# An antibody Fv on the helices of a 14-3-3 domain

The target, a 14-3-3 domain-containing protein from Bilateria: MDKAELIQKAKLAEQAERYDDMAASMKEVTEQGGELSNEERNLLSVAYKNVVGARRSAWRVISSIGQKTEGSDKKLAMVNEYREKVEGELRDICNDVLVELHM

The starting antibody Fv: VH: EVQLVESGGGLVQPGGSLRLSCAASGFISNNPRSHWVRQAPGKGLEWVASIMSFIDEFSYADSVKGRFTISADTSKNTAYLQMNSLRAEDTAVYYCARETRPRTRKGGPYKTEETTYWGQGTLVTVSS VL: DIQMTQSPSSLSASVGDRVTITCRASQSSYTRYAWYQQKPGKAPKLLIYSTSSLASGVPSRFSGSRSGTDFTLTISSLQPEDFATYYCQQYSPLGYTFGQGTKVEIK

Predicted complex (target, then binder):
Amino acid sequence: MDKAELIQKAKLAEQAERYDDMAASMKEVTEQGGELSNEERNLLSVAYKNVVGARRSAWRVISSIGQKTEGSDKKLAMVNEYREKVEGELRDICNDVLVELHM
Amino acid sequence: EVQLVESGGGLVQPGGSLRLSCAASGFISNNPRSHWVRQAPGKGLEWVASIMSFIDEFSYADSVKGRFTISADTSKNTAYLQMNSLRAEDTAVYYCARETRPRTRKGGPYKTEETTYWGQGTLVTVSS
Amino acid sequence: DIQMTQSPSSLSASVGDRVTITCRASQSSYTRYAWYQQKPGKAPKLLIYSTSSLASGVPSRFSGSRSGTDFTLTISSLQPEDFATYYCQQYSPLGYTFGQGTKVEIK
């Protein structure tokens, strides 16, 4: 998909508040290499602020449930497993944007 | 060539404030994560704070929450640590570090590796 | 916060020895782990990232491994330039924690 189409998809996803889709489109833009324009940088930033924010919010909820969980090893294990899943997503999402542009 | 230079350290009284700066040069990354790590005399390393301003990510060690504020000015390629309500136990060499993921490829699949650059540190002494 | 308990706190070894340093995380987490080397008066230097990946320019005598919450740095044949303090680190977007350090001294 060419860069112009990816940018248009990202803008549509933003308007629809579908930030996972927005981030996926902008990630593909970064993977084509080269330096991002100011518009492209802003779209990438907006997408990733939202997808990161969602994961941190989920992490807080899961952690709160874990603090309130009593008596069941199975329930606590499920909470911990899900918390670790969200932590992994958060790490991977942040790593997507730490990447230096190719020269 | 990548370089990080800390500044702003010095002698300050308990309860005082100090602002550290970490100026970066030679970076081409648009989205770095910056860190402050301190080391008290004769002691180990202690992480203080991190920022990735591109995505509004901030985090602090419990020992400094509410007293220290990390920030960045991307136009100056500089990270800052505002330290308020300083205590004797904040006495340390303060290092800045910058985490990046360089891509090192032409004409093939991208390779990324984790790279962390460090400054040489700036001494903060909190003493009456 | 995750605590990283590092052992031993110090050790004495000779050039050519195999050295093993262990770090234990206080809880399981889906995070990454690193090892740093620090010489007196110098900034830390990254040795190992992502548990077992060698940083650029680090000799192959350094290796990292994991078993559950236990993380190990191994120096297969100690060299004169390896006398330093070593730190493990847990890192994630949620926070960073260093171990207490292990000083490796010449016997």

The site lay mostly on helices, where nonpolar target residues such as L44, V52, C94, V97 and L98 were bordered by basic R41, K49, R56 and R91 and acidic E84, E87 and E100. Residues are numbered sequentially along each chain, not by an antibody scheme.

All structures and outcomes here were predicted computationally, and none was tested by experiment. Each step was compared with the reference, the best design up to that point.

## Charged contacts around the rim

Step 1 combined heavy-chain D56→Q + Y110→I with light-chain R32→S + P93→D. D56 had formed a salt bridge with target K49, Y110 had rested on target E31, and the light-chain pair had met target R91 and L90, respectively. Predicted binding was sharply reduced. No reliable pose emerged; losing the salt bridge and placing a charge beside a leucine may both have contributed.

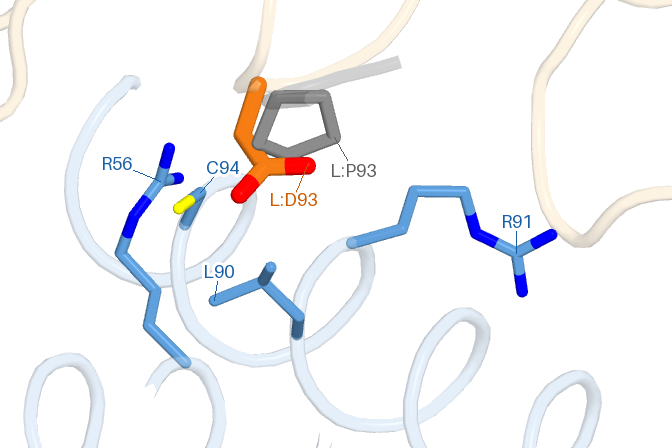
Light-chain P93→D, laid onto the earlier pose near target R56, L90, R91 and C94, with the old side chain gray, the new one orange and target residues blue. Here and below, any dashes link polar atoms that lie close in one sampled model; the text counts only contacts that most of the models share.

Step 2 tried heavy-chain P32→L + D56→E + E99→P and light-chain Y30→M. P32 and E99 had touched target L98, the former only lightly, while D56 had paired with target K49. Y30 had lain against target E84 and G88 and hydrogen-bonded to R91. The predicted effect was strongly negative. Heavy-chain E56 kept the salt bridge, but the methionine merely grazed the target, and the binder shifted, losing contacts with target L98 and E100. Preserving that charge pair was evidently not enough.

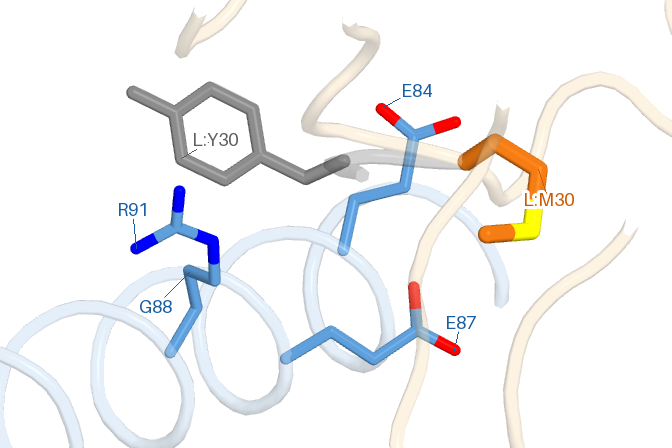
Light-chain Y30→M with target E84, E87, G88 and R91.

In step 3, heavy-chain R103→K + Y110→F replaced an arginine that had touched target V99 and bonded to the T30 backbone, and the tyrosine on target E31. Predicted binding was essentially unchanged, so the starting design remained the reference. The lysine only brushed target E100, whereas the phenylalanine covered E31 and V99, perhaps offsetting the loss.

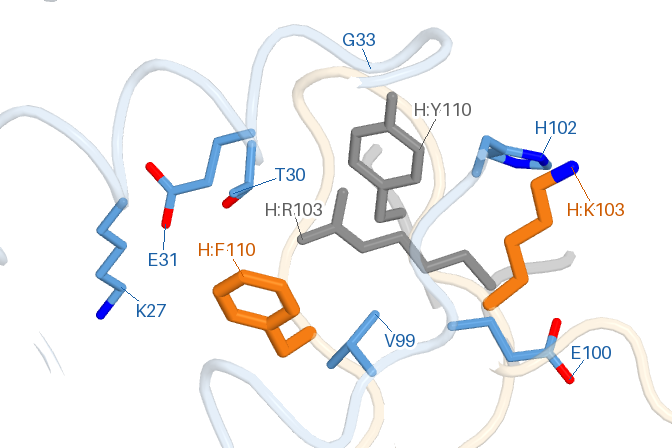
Heavy-chain R103→K + Y110→F near target T30, E31, V99 and E100.

## The nonpolar patch and its neighbours

Step 4 brought together heavy-chain P32→Y + M52→F + I55→V and light-chain S92→Y. P32 had grazed target L98, M52 had covered V97 and L98, and I55 had sat among Y48, K49, C94 and V97; S92 had made no lasting contact. The predicted effect was positive, and this variant became the reference. Heavy-chain F52 kept the methionine's partners, V55 settled against target Y48 and V52, and both tyrosines made only light contact. A rigid ring plausibly suited the nonpolar patch, although no mutation could be credited alone.

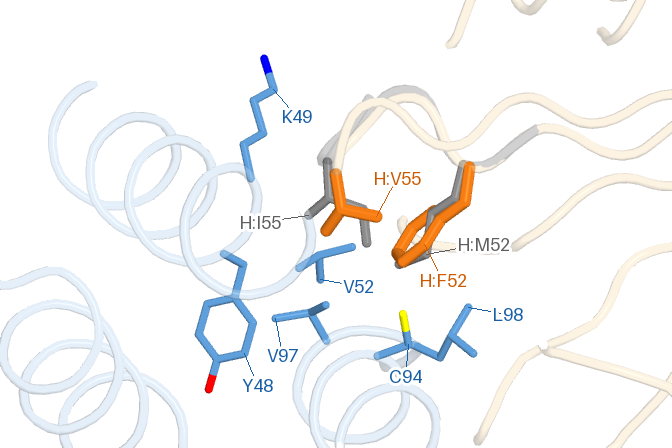
Heavy-chain I55→V + M52→F with target Y48, V52, V97 and L98.

Step 5 introduced heavy-chain I28→H + N30→Q + N31→Y + V55→W. I28 had skimmed target E100, N30 had bonded to the L101 backbone, N31 to R41 and the V97 backbone, and V55 had touched Y48 and V52. Predicted binding was greatly reduced, with no dependable pose. Tryptophan may have overfilled the valine's space, and the asparagines' hydrogen bonds were also put at risk.

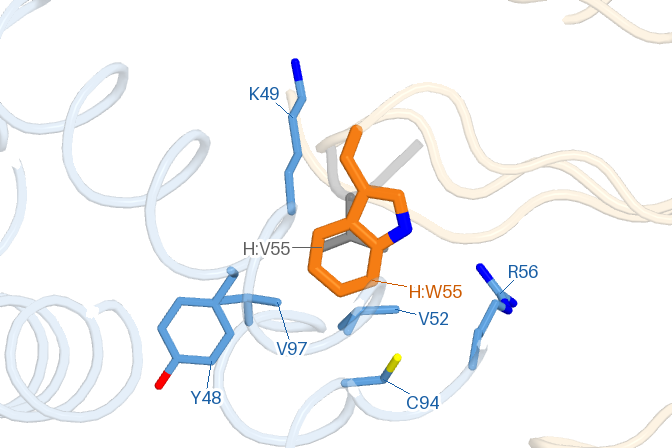
Heavy-chain V55→W, laid onto the earlier pose among target Y48, K49, V52 and V97.

Step 6 joined heavy-chain F54→L + V55→Q + G107→L to light-chain R32→F. F54 had nestled among target R41, L44, S45, V97 and L101, with V55 nearby on Y48 and V52. G107 had been free of steady contact, and R32 had lain against like-charged target R91. The predicted effect was heavily negative, and the complex could not be placed confidently. Shrinking the ring while making its neighbour polar probably weakened the central packing.

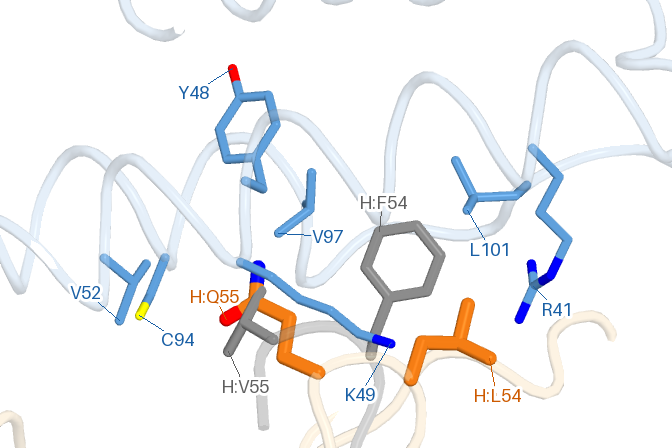
Heavy-chain F54→L + V55→Q, laid onto the earlier pose near target R41, Y48, V52, V97 and L101.

## Loops along the target's C-terminal helix

Step 7 made heavy-chain N30→S + R101→L and light-chain Y30→D + Y92→L. N30 had held target L101, and R101 had touched N95 and L98, bonding backbone to backbone with the latter. Y30 had rested on target E84, and Y92 had brushed R56, L90, R91 and C94. Predicted binding was much reduced. Light-chain D30 gained a salt bridge to target R91 and the heavy-chain leucine still touched N95 and L98, but the pose moved. The backbone bond disappeared, as did heavy-chain N31's hydrogen bonds and E57's salt bridge to target R56, losses that seemingly outweighed the gain.

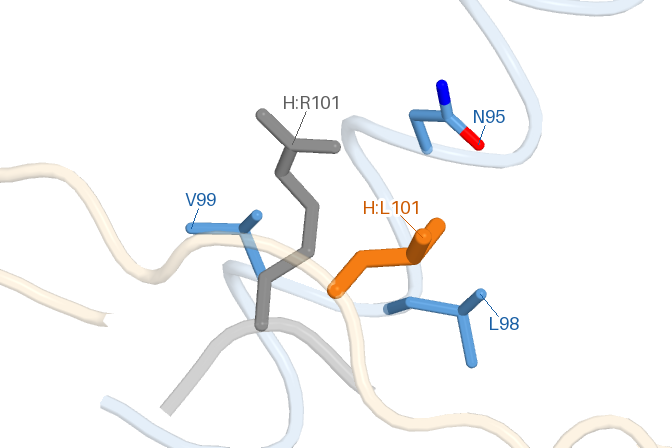
Heavy-chain R101→L with target N95, L98 and V99.

Step 8 comprised heavy-chain S29→G + N30→K + T100→N and light-chain Y30→T. S29 and T100 had made glancing contacts around target V99, N30 had bonded to the L101 backbone, and Y30 had leaned on E84. A large negative effect was predicted, and no trustworthy pose remained. The lysine may have been unwelcome near target R41, though the cause was not isolated.

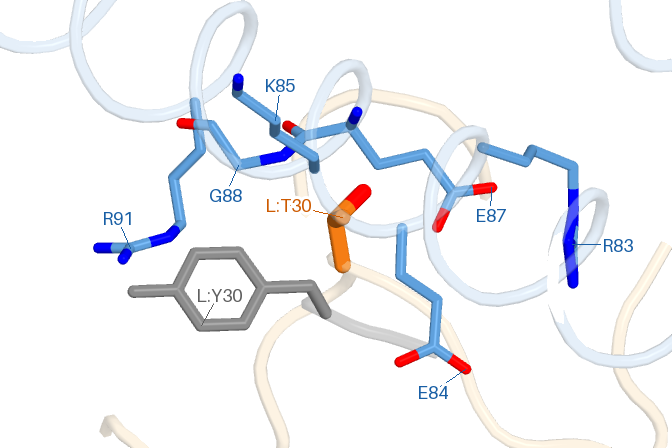
Light-chain Y30→T, laid onto the earlier pose near target E84, E87, G88 and R91.

In step 9 the mutations were heavy-chain N31→I + R101→T + R103→H and light-chain S28→K. N31 had bonded to target R41 and V97, and R101 had held N95 and L98. R103 had grazed target E100 and H102, and S28 had grazed R83 and E84. Predicted binding was severely reduced. In a displaced pose, the lysine paired with target D73, the heavy-chain replacements made little or no contact, and heavy-chain F54 lost its backbone bond to target S45. Isoleucine's side chain could not reproduce asparagine's hydrogen bonds, which may have helped dislodge the binder.

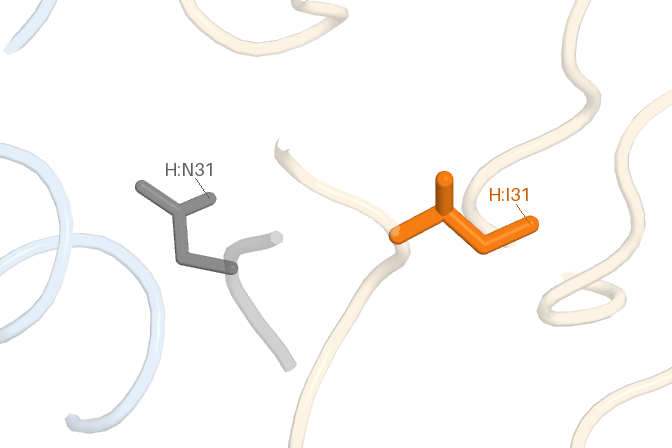
Heavy-chain N31→I, with the old binder laid onto the new pose and no target residue close enough to draw.

Step 10 tested heavy-chain R101→I + E113→A. The arginine had lain on target N95 and L98, while the glutamate had no steady partner. The predicted effect was negative. The isoleucine kept those contacts and added a backbone bond to target E100, but heavy-chain N31 lost its packing against target L101, and heavy-chain F54 against R41. These mixed changes did not clearly explain the decline.

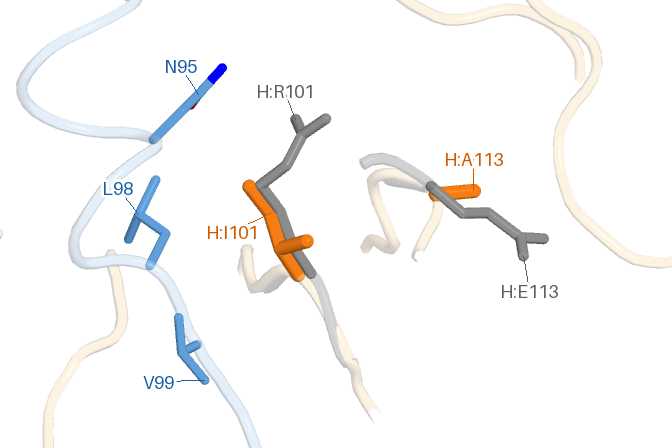
Heavy-chain R101→I + E113→A, with target N95, L98 and V99.

## Both flanks of the nonpolar patch

Step 11 paired heavy-chain F52→P, at the ring covering target V97 and L98, with light-chain P93→L, which had touched target E87 and L90. Predicted binding was drastically reduced, leaving no credible pose. Proline probably removed useful packing and may have distorted the heavy-chain loop.

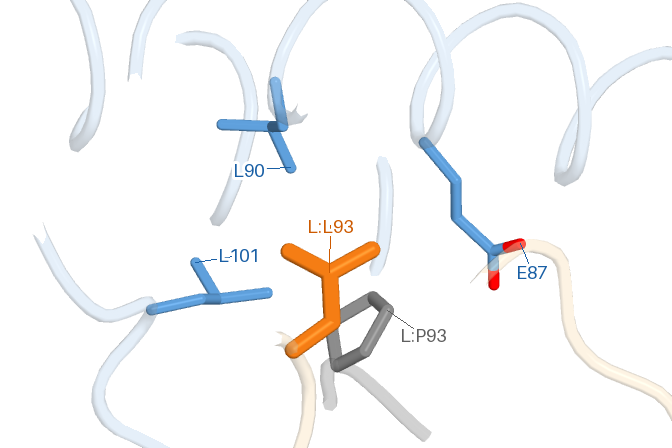
Light-chain P93→L with target E87, L90 and L101.

Step 12 combined heavy-chain S29→L + E57→F with light-chain R32→Y + P93→S. S29 had skimmed target V99 and E100, and E57 had formed a salt bridge with R56. R32 had abutted target R91, and P93 had touched E87 and L90. Predicted binding was improved, and these mutations were carried forward.

The binder shifted, with heavy-chain F57 against target C94 and light-chain S93 hydrogen-bonded to target E87; the new leucine and tyrosine had no steady partners. Heavy-chain N31 and Y32 reached target H102, and heavy-chain R33 bonded to N95. Added nonpolar packing and relief of the arginine–arginine repulsion may have outweighed the lost salt bridges to target R56 and K49.

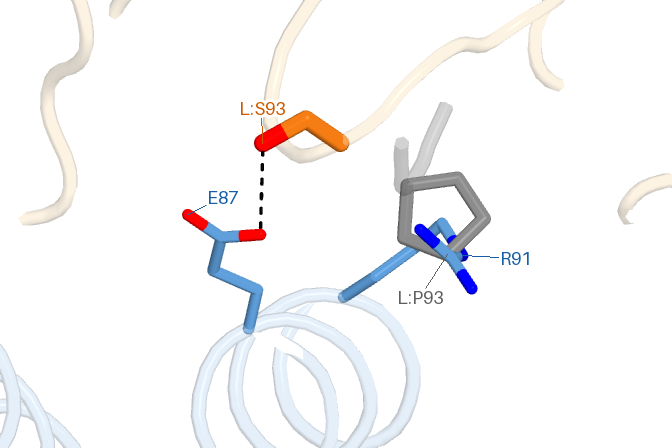
Light-chain P93→S near target E87 and R91, with the old binder laid onto the new pose.

Step 13 applied heavy-chain N30→E + F58→Q and light-chain Y91→D + L94→Y. N30 by then had no steady contact, F58 lay on target R56, Y91 on R91, and L94 on E87 and L90. The predicted effect was strongly negative. The glutamate paired with target R41, but the glutamine only brushed R56, the aspartate lost touch, and the new tyrosine lay on W59. Light-chain S93 also lost its bond to target E87. A new salt bridge apparently could not replace this packing.

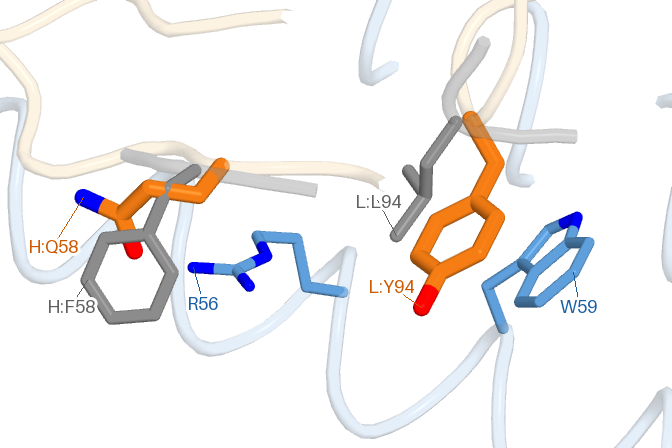
Light-chain L94→Y and heavy-chain F58→Q near target R56 and W59, with the old binder laid onto the new pose.

## Around target R41 and H102

Step 14 made heavy-chain N31→D + R101→I. The asparagine had bonded to target R41, touched L101 and used its backbone to bond to H102, a residue the arginine had also held. The predicted effect was positive, giving a new reference. The aspartate kept its partners, now with a salt bridge to target R41, and the isoleucine covered target L98, V99 and H102. Heavy-chain P102, Y110 and K111 gained contacts along the same stretch. Since R101→I had also appeared in the unfavourable step 10, its value probably depended on the pose or accompanying mutations.

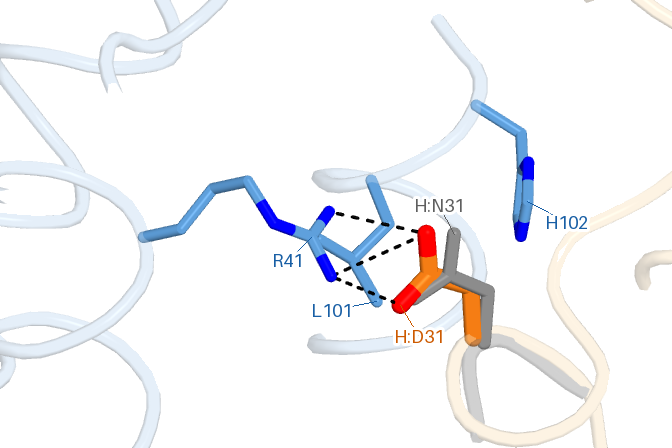
Heavy-chain N31→D with target R41, L101 and H102.

Step 15 tried heavy-chain D31→G + Y32→F, changing the aspartate paired with target R41 and the tyrosine resting on target H102. Predicted binding was about the same, and the reference stood. The glycine kept the backbone bond to target H102, the phenylalanine kept the ring contact, and heavy-chain N30 picked up target R41. The salt bridge thus seemed dispensable, perhaps because a neighbour could compensate.

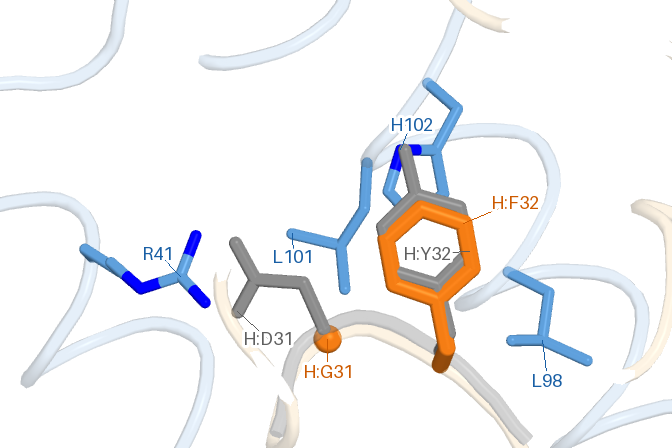
Heavy-chain D31→G + Y32→F with target R41, L98, L101 and H102.

## The interface as a whole

The best design, from step 14, carried the mutations of steps 4, 12 and 14. Its interface was modelled confidently, and its predicted binding was greatly improved over the start.

Its sequence: VH: EVQLVESGGGLVQPGGSLRLSCAASGFILNDYRSHWVRQAPGKGLEWVASIFSFVDFFSYADSVKGRFTISADTSKNTAYLQMNSLRAEDTAVYYCARETIPRTRKGGPYKTEETTYWGQGTLVTVSS VL: DIQMTQSPSSLSASVGDRVTITCRASQSSYTYYAWYQQKPGKAPKLLIYSTSSLASGVPSRFSGSRSGTDFTLTISSLQPEDFATYYCQQYYSLGYTFGQGTKVEIK

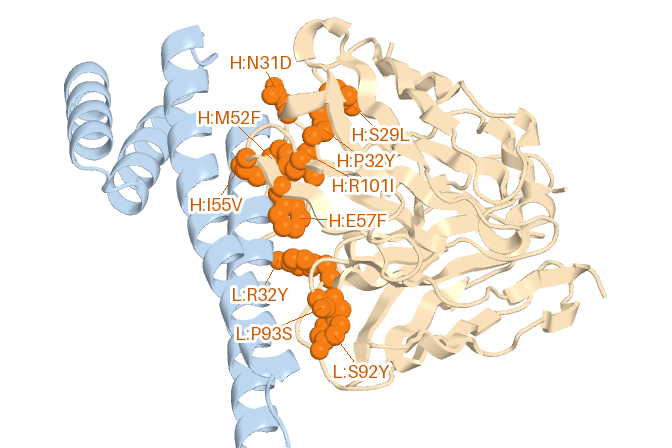
The final complex, with the target pale blue, the binder pale orange and side chains that differ from the start as orange spheres.

The predictions favoured a nonpolar centre: heavy-chain F52, F54 and F57, with a compact V55, covering target L44, Y48, V52, C94, V97, L98 and L101. Toward the target's C-terminus, they favoured an aromatic at heavy-chain 32 against H102 and, in the final pose, isoleucine at heavy-chain 101. Aspartate or glycine served at heavy-chain 31, with the backbone bonded to target H102 and a polar partner available for R41. On the light-chain side, they favoured Y91 against target R91, a small hydroxyl at 93 for E87, and L94 on L90.

Disfavoured combinations put bulky or polar residues at heavy-chain 55, large hydrophobic ones at heavy-chain 31, or proline at heavy-chain 52, or traded aromatic packing for a peripheral salt bridge. Because mutations always came in groups, these preferences remained inferences about each position.